Side-chain replacements in a nanobody against a Chitinophagia protein

The target is a carboxypeptidase regulatory-like domain-containing protein from Chitinophagia. Nothing here has been measured: structures and outcomes alike are computed predictions.

Target sequence: MSIISKGIALLSMSAMLMFTACETVGGKGGNATLKVTPQHHGDNIDSCTIYIKYNVQDKPSTYDEQVKCVMENGKPVATFTNLNKGNYYVYGKGWDPGIEQEVEGGIPYTITEETTKEITVPVTETGH

Starting nanobody, numbered sequentially rather than by an antibody scheme: QVQLQESGGGLVQPGGSLRLSCAASGTTLAWVAGGWYRQAPGKERELVASIQYPFMNKYAESVEGRFTISRDNVKNTLYLQMNSLKPEDTAMYYCRDYVPESWGQGTQVTVSS

The starting design lays CDR3 across the target's strands, with Y98 against target I107 and P108, and V99 against target G105 and P122 to T124. Nearby, R96 and E101 reach the target's Q57 to K59 loop. In CDR1, L29 rests on target H41 and V32 on target P122, while Q52 in CDR2 hydrogen-bonds to target T120. Each mutant is compared with the working design, the best so far, and its replacements are discarded unless it takes that place.

1. The first mutant combines L29F, R96N and V99F. L29 and V99 supply the packing just described, and R96 bonds to the backbone of target Q57 and forms a salt bridge with target D58. Predicted affinity falls sharply, and no reliable pose emerges. Added bulk or lost charge could be responsible.

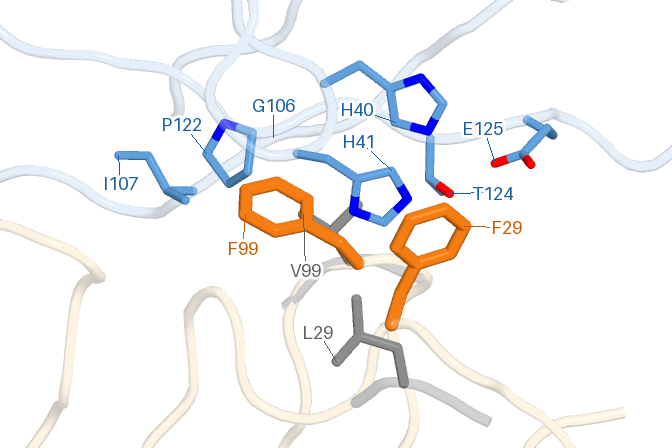
V99F and L29F overlaid on the earlier pose near target H41, P122 and T124, with old side chains gray, new ones orange and target residues blue. Here and below, any dashes link polar atoms that lie close in one sampled model; only those that persist from model to model count as bonds in the text.

2. M56N changes a CDR2 methionine with no steady hold on the target. Predicted affinity rises, and this becomes the working design. The asparagine makes no steady contact either, so the interface offers no explanation.

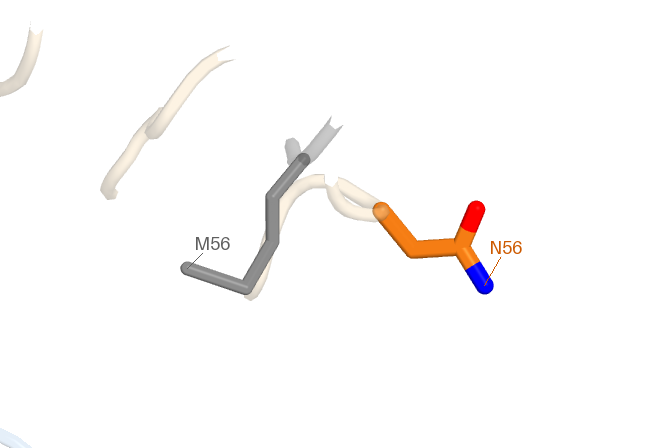
M56N, with no target residue close enough to draw.

3. Q52D, K58N and Y98F come together. Q52 bonds to the backbone of target T120, K58 grazes target Y109, and Y98 lies on target I107 and P108. The combination is predicted to be harmful. F98 keeps that packing, N58 stays peripheral, and framework residues Y37, R45 and L47 gain contacts with target Q57 and D58. D52, however, trades the hydrogen bond for contact with target I107, probably a poor neighbor for a charge.

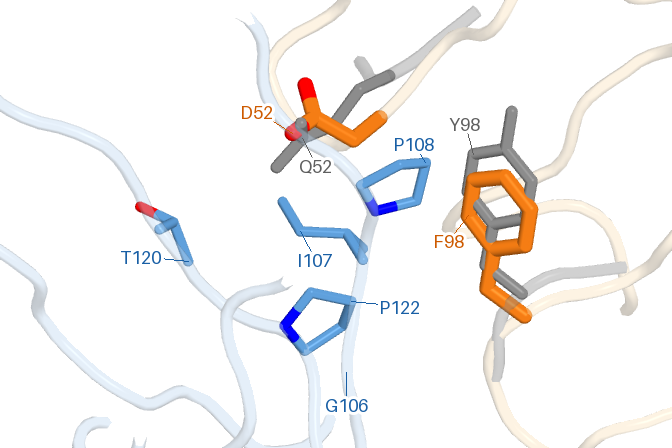
Y98F and Q52D beside target I107, P108 and T120.

4. L29S and V32T alter the CDR1 residues on target H41 and P122, while P100R alters a CDR3 proline that brushes target T124. Predicted affinity falls steeply, with no dependable pose. Two greasy contacts turn polar and a loop loses a rigid residue, and either change might be costly.

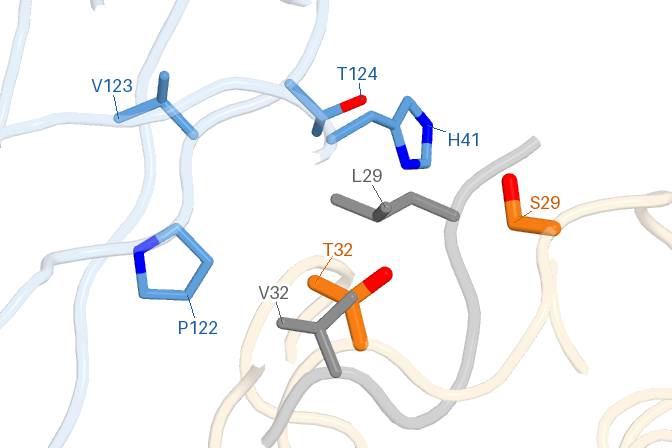
L29S and V32T near target H41 and P122.

5. P100H alone replaces the proline at the edge of target T124. It is predicted to be very harmful, and the model cannot place the nanobody with confidence. Since the original contact is so light, proline may matter mainly for shaping CDR3.

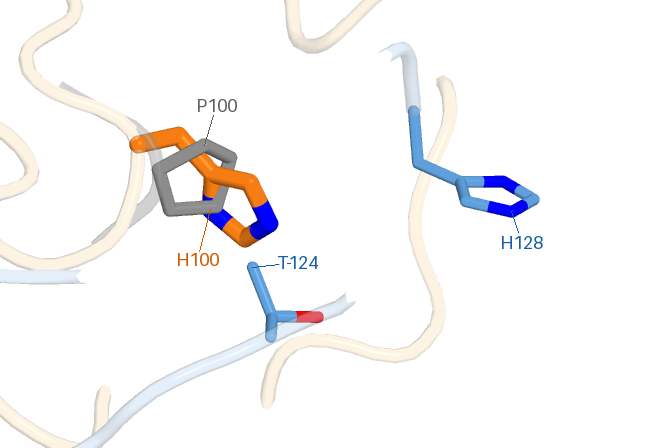
P100H overlaid on the earlier pose near target T124 and H128.

6. R96Q exchanges the arginine that engages target Q57 and D58 for a neutral amide. Predicted affinity falls a long way, and the pose becomes uncertain. In this design, the salt bridge may be an important anchor for the target loop.

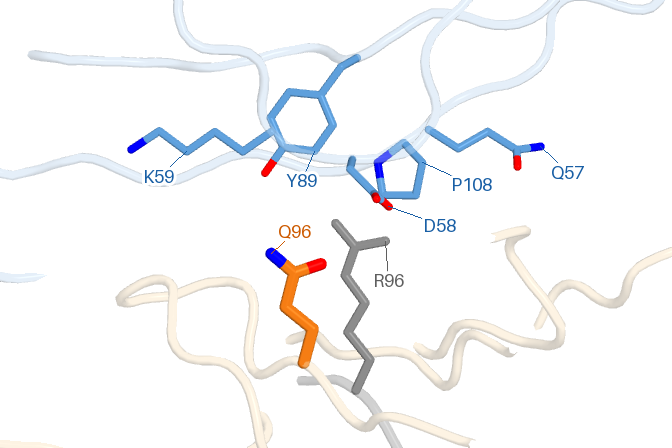
R96Q near target Q57, D58 and Y89.

7. Y98F by itself removes the hydroxyl from the ring on target I107 and P108. The replacement is predicted to be strongly harmful, leaving no trustworthy pose. The contacts do not explain this, since phenylalanine preserves the packing in mutant 3.

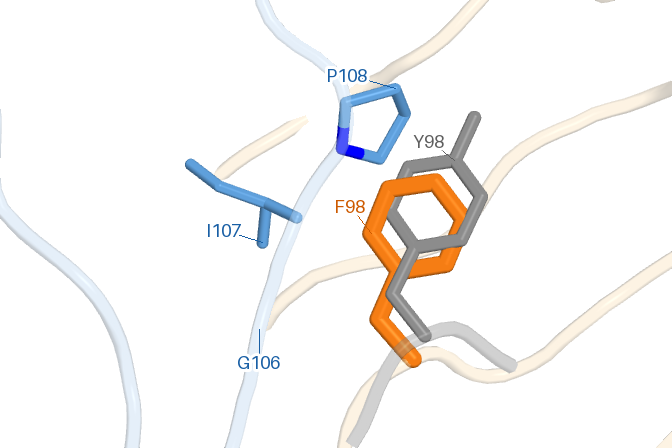
Y98F beside target G106, I107 and P108.

8. This mutant carries Q52G, K58M and E101R. Q52 bonds to target T120, K58 skims target Y109, and E101 lies just within reach of target K59 and Y89. Predicted affinity falls greatly, and no convincing complex forms. Glycine cannot make a side-chain hydrogen bond, and arginine may repel target K59, but their effects cannot be separated.

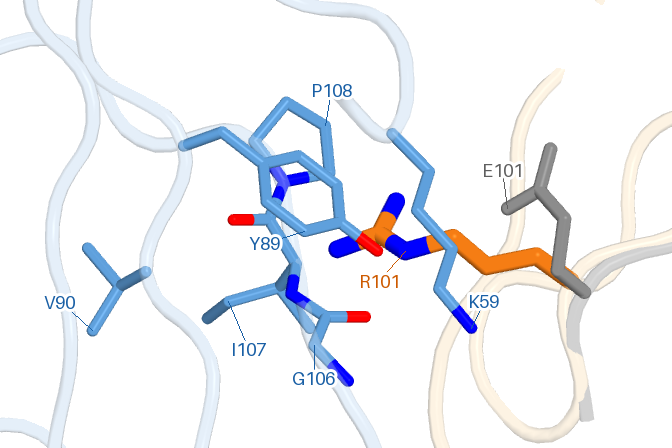
E101R overlaid on the earlier pose near target K59 and Y89.

9. A33N enlarges a CDR1 alanine in light contact with target I107 and P122. It is predicted to be very harmful, with no reliable placement. A polar amide probably fits badly in this small, nonpolar space.

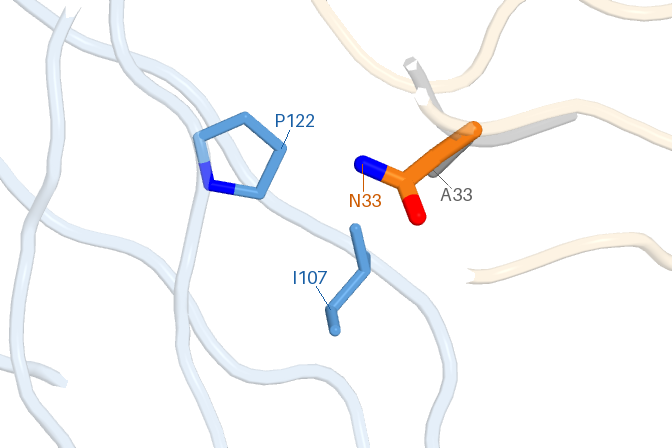
A33N overlaid on the earlier pose beside target I107 and P122.

10. G26H adds a side chain at a CDR1 position without steady target contact. Predicted affinity falls. Histidine finds no partner either, so any cost may lie in the loop's backbone, where glycine allows unusual angles.

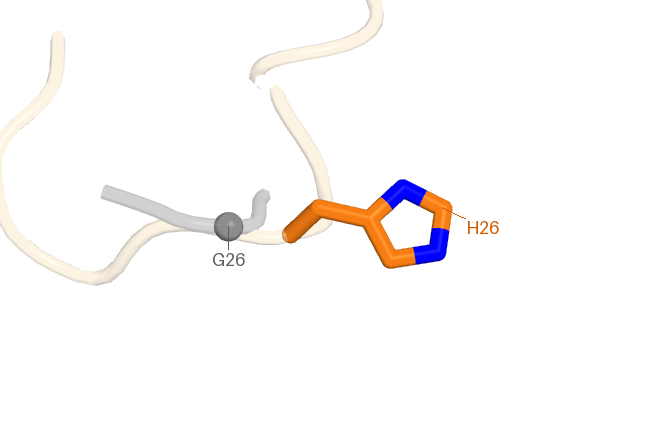
G26H, with no target residue near enough to show.

11. Q52L substitutes leucine for the glutamine bonded to the backbone of target T120. Predicted affinity falls sharply, and the pose is unresolved. Leucine is similar in size but has no side-chain donor or acceptor, suggesting that the amide is what counts.

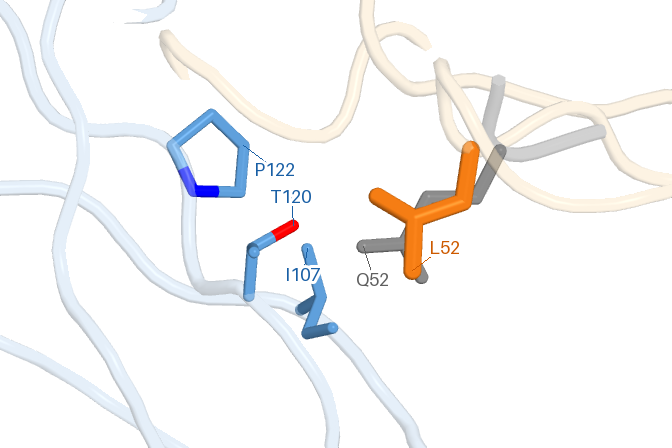
Q52L near target I107, T120 and P122.

12. V99Y puts an aromatic ring in place of the valine nestled among target G105, P122, V123 and T124. This is predicted to be severely harmful and yields no credible pose. With no side chain on target G105, the hollow may suit valine yet be too shallow for a ring, consistent with mutant 1.

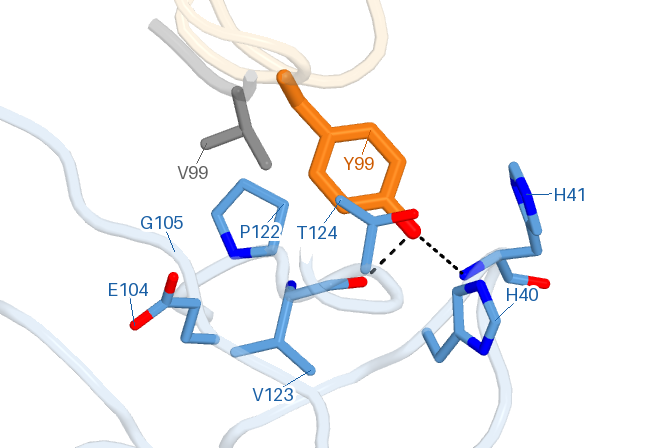
V99Y among target G105, P122, V123 and T124.

13. V32Y joins K58N and Y98F. The old residues touch target P122, Y109 (faintly), and I107 and P108, respectively. The set is predicted to be helpful, and all three enter the working design. Y32 spans target H41 and P122, F98 retains its packing, and N58 has no steady contact. In the framework, Y37 bonds to and lies against target Q57, and R45 forms a salt bridge with target D58. The longer reach of Y32 plausibly contributes, although it is not tested alone.

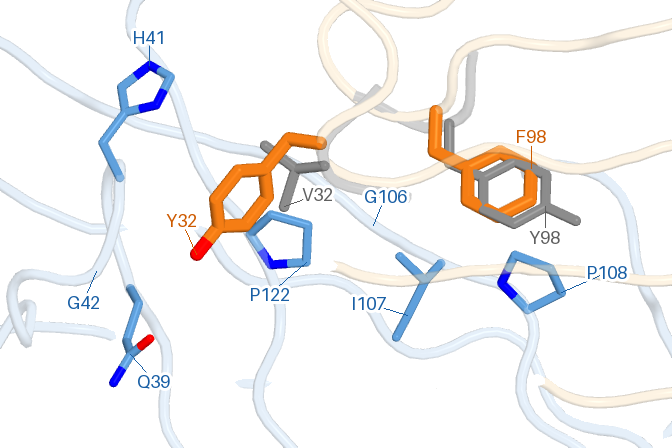
Y98F and V32Y against target H41, I107, P108 and P122.

14. Y32S, Q52D and E101G replace the ring on target H41 and P122, the amide bonded to both backbone and side chain of target T120, and a glutamate grazing target K59. Predicted affinity falls heavily. The pose shifts: S32 scarcely reaches target P122, D52 meets target I107, and G101 has no steady partner. Binder W31, A33 and Y53 find new packing, which apparently cannot offset these losses and others at Y37, R96 and V99.

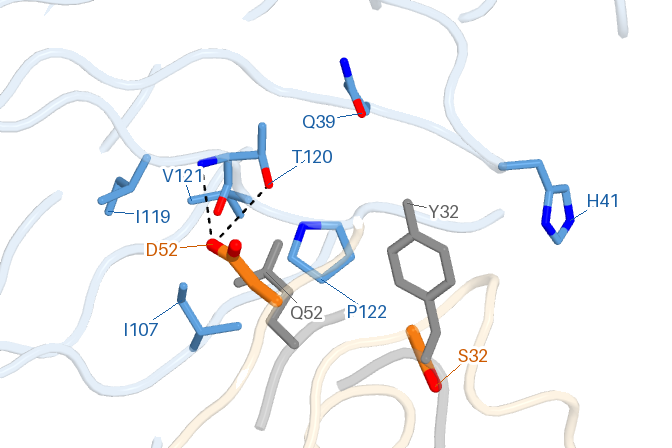
Q52D and Y32S near target H41, I107, T120 and P122.

15. T28I and G34M in CDR1 accompany P54G in CDR2, all at positions without steady target contact. Together they are predicted to be very harmful. None gains a contact itself. Binder F55 settles on target E118 to T120, but Y32 leaves target P122 and R96 loses a hydrogen bond to target Y89, which suggests altered loop shapes.

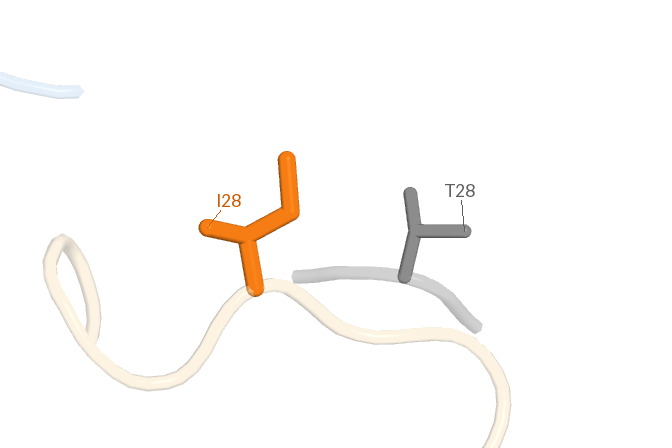
T28I, with the old binder overlaid on the new pose and no target residue close enough to draw.

16. R96Q is tried in the present working design, where the arginine hydrogen-bonds to target Y89. Predicted affinity rises, and the replacement is kept. Q96 makes no steady contact, so the gain has no direct explanation. The contrast with mutant 6 may arise because R45 now pairs with target D58, making a second arginine dispensable.

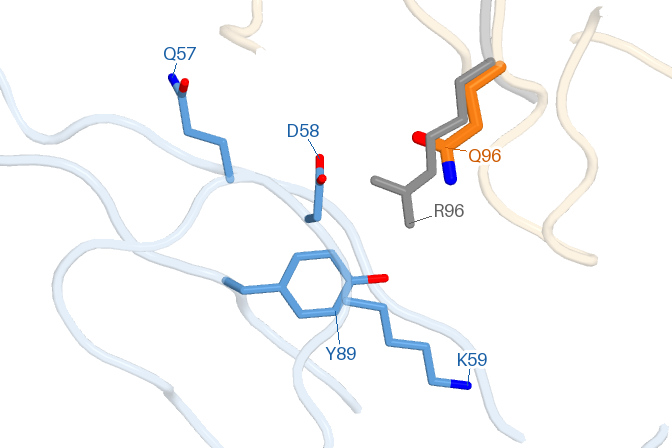
R96Q near target D58, K59 and Y89.

17. F98Y restores the hydroxyl to the ring on target I107 and P108. Predicted affinity falls markedly. The ring keeps both partners and L29 gains target H41, but Y37 loses its packing on target Q57 and V99 its packing on target G105. The hydroxyl may disturb the framework-supported fit. Since mutant 7 shows the opposite preference, the choice appears to depend on the surrounding residues.

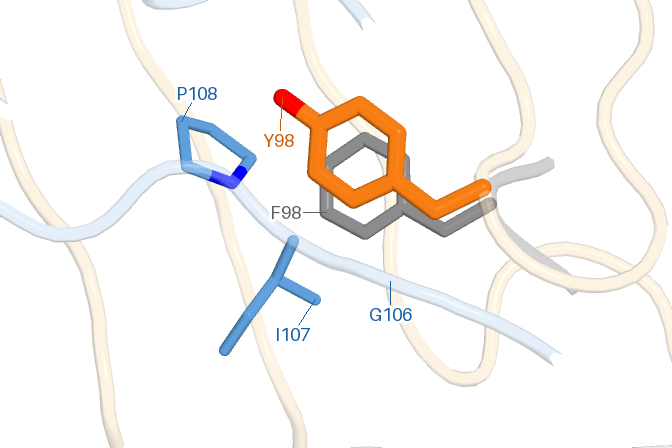
F98Y beside target G106, I107 and P108.

18. Q52D alone replaces the glutamine that bonds to both backbone and side chain of target T120. It is predicted to be very harmful, and no secure pose results. Aspartate is shorter, charged and unable to donate a side-chain hydrogen bond, so it probably cannot reproduce that pairing.

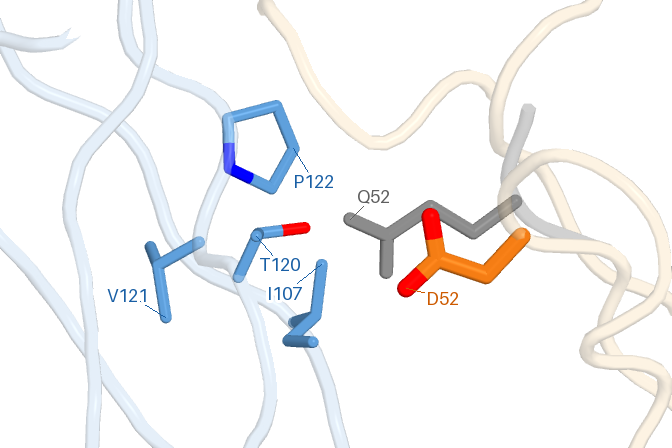
Q52D overlaid on the earlier pose near target I107, T120 and P122.

The best design is mutant 16, carrying V32Y, M56N, K58N, R96Q and Y98F. Its predicted affinity is far above that of the start, although the modelled interface is only moderately confident.

Final sequence: QVQLQESGGGLVQPGGSLRLSCAASGTTLAWYAGGWYRQAPGKERELVASIQYPFNNNYAESVEGRFTISRDNVKNTLYLQMNSLKPEDTAMYYCQDFVPESWGQGTQVTVSS

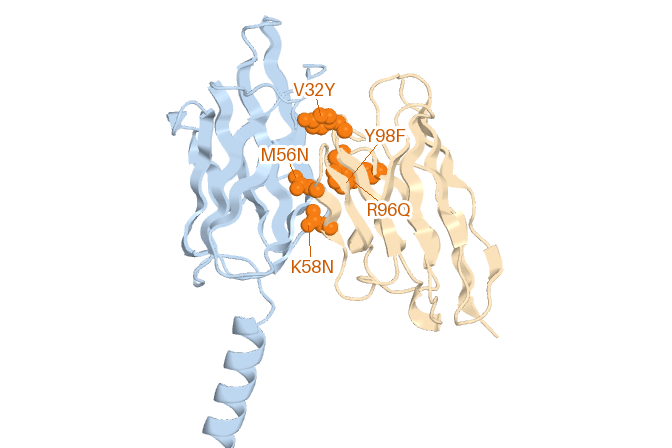
The final complex, with the target pale blue, the binder pale orange and side chains that differ from the start as orange spheres.

The predictions favor a binder that covers the target's nonpolar strand surface and secures its edges with polar contacts. At the center, they favor an aromatic ring at binder position 98 on target I107 and P108 (phenylalanine in the final setting), and a compact valine at 99 among target G105 and P122 to T124, followed by proline. Binder Y32 covers target H41 and P122 and bonds to the backbone of target G42, while Q52 supplies an amide for target T120. Framework Y37 and L47 bond to target Q57, R45 and W103 meet target D58, and E101 lies against target K59.

The predictions disfavor rings at binder position 99, a larger polar residue at 33, and loss of Q52, P100 or G26. They also disfavor removing R96 unless another positive side chain already pairs with target D58.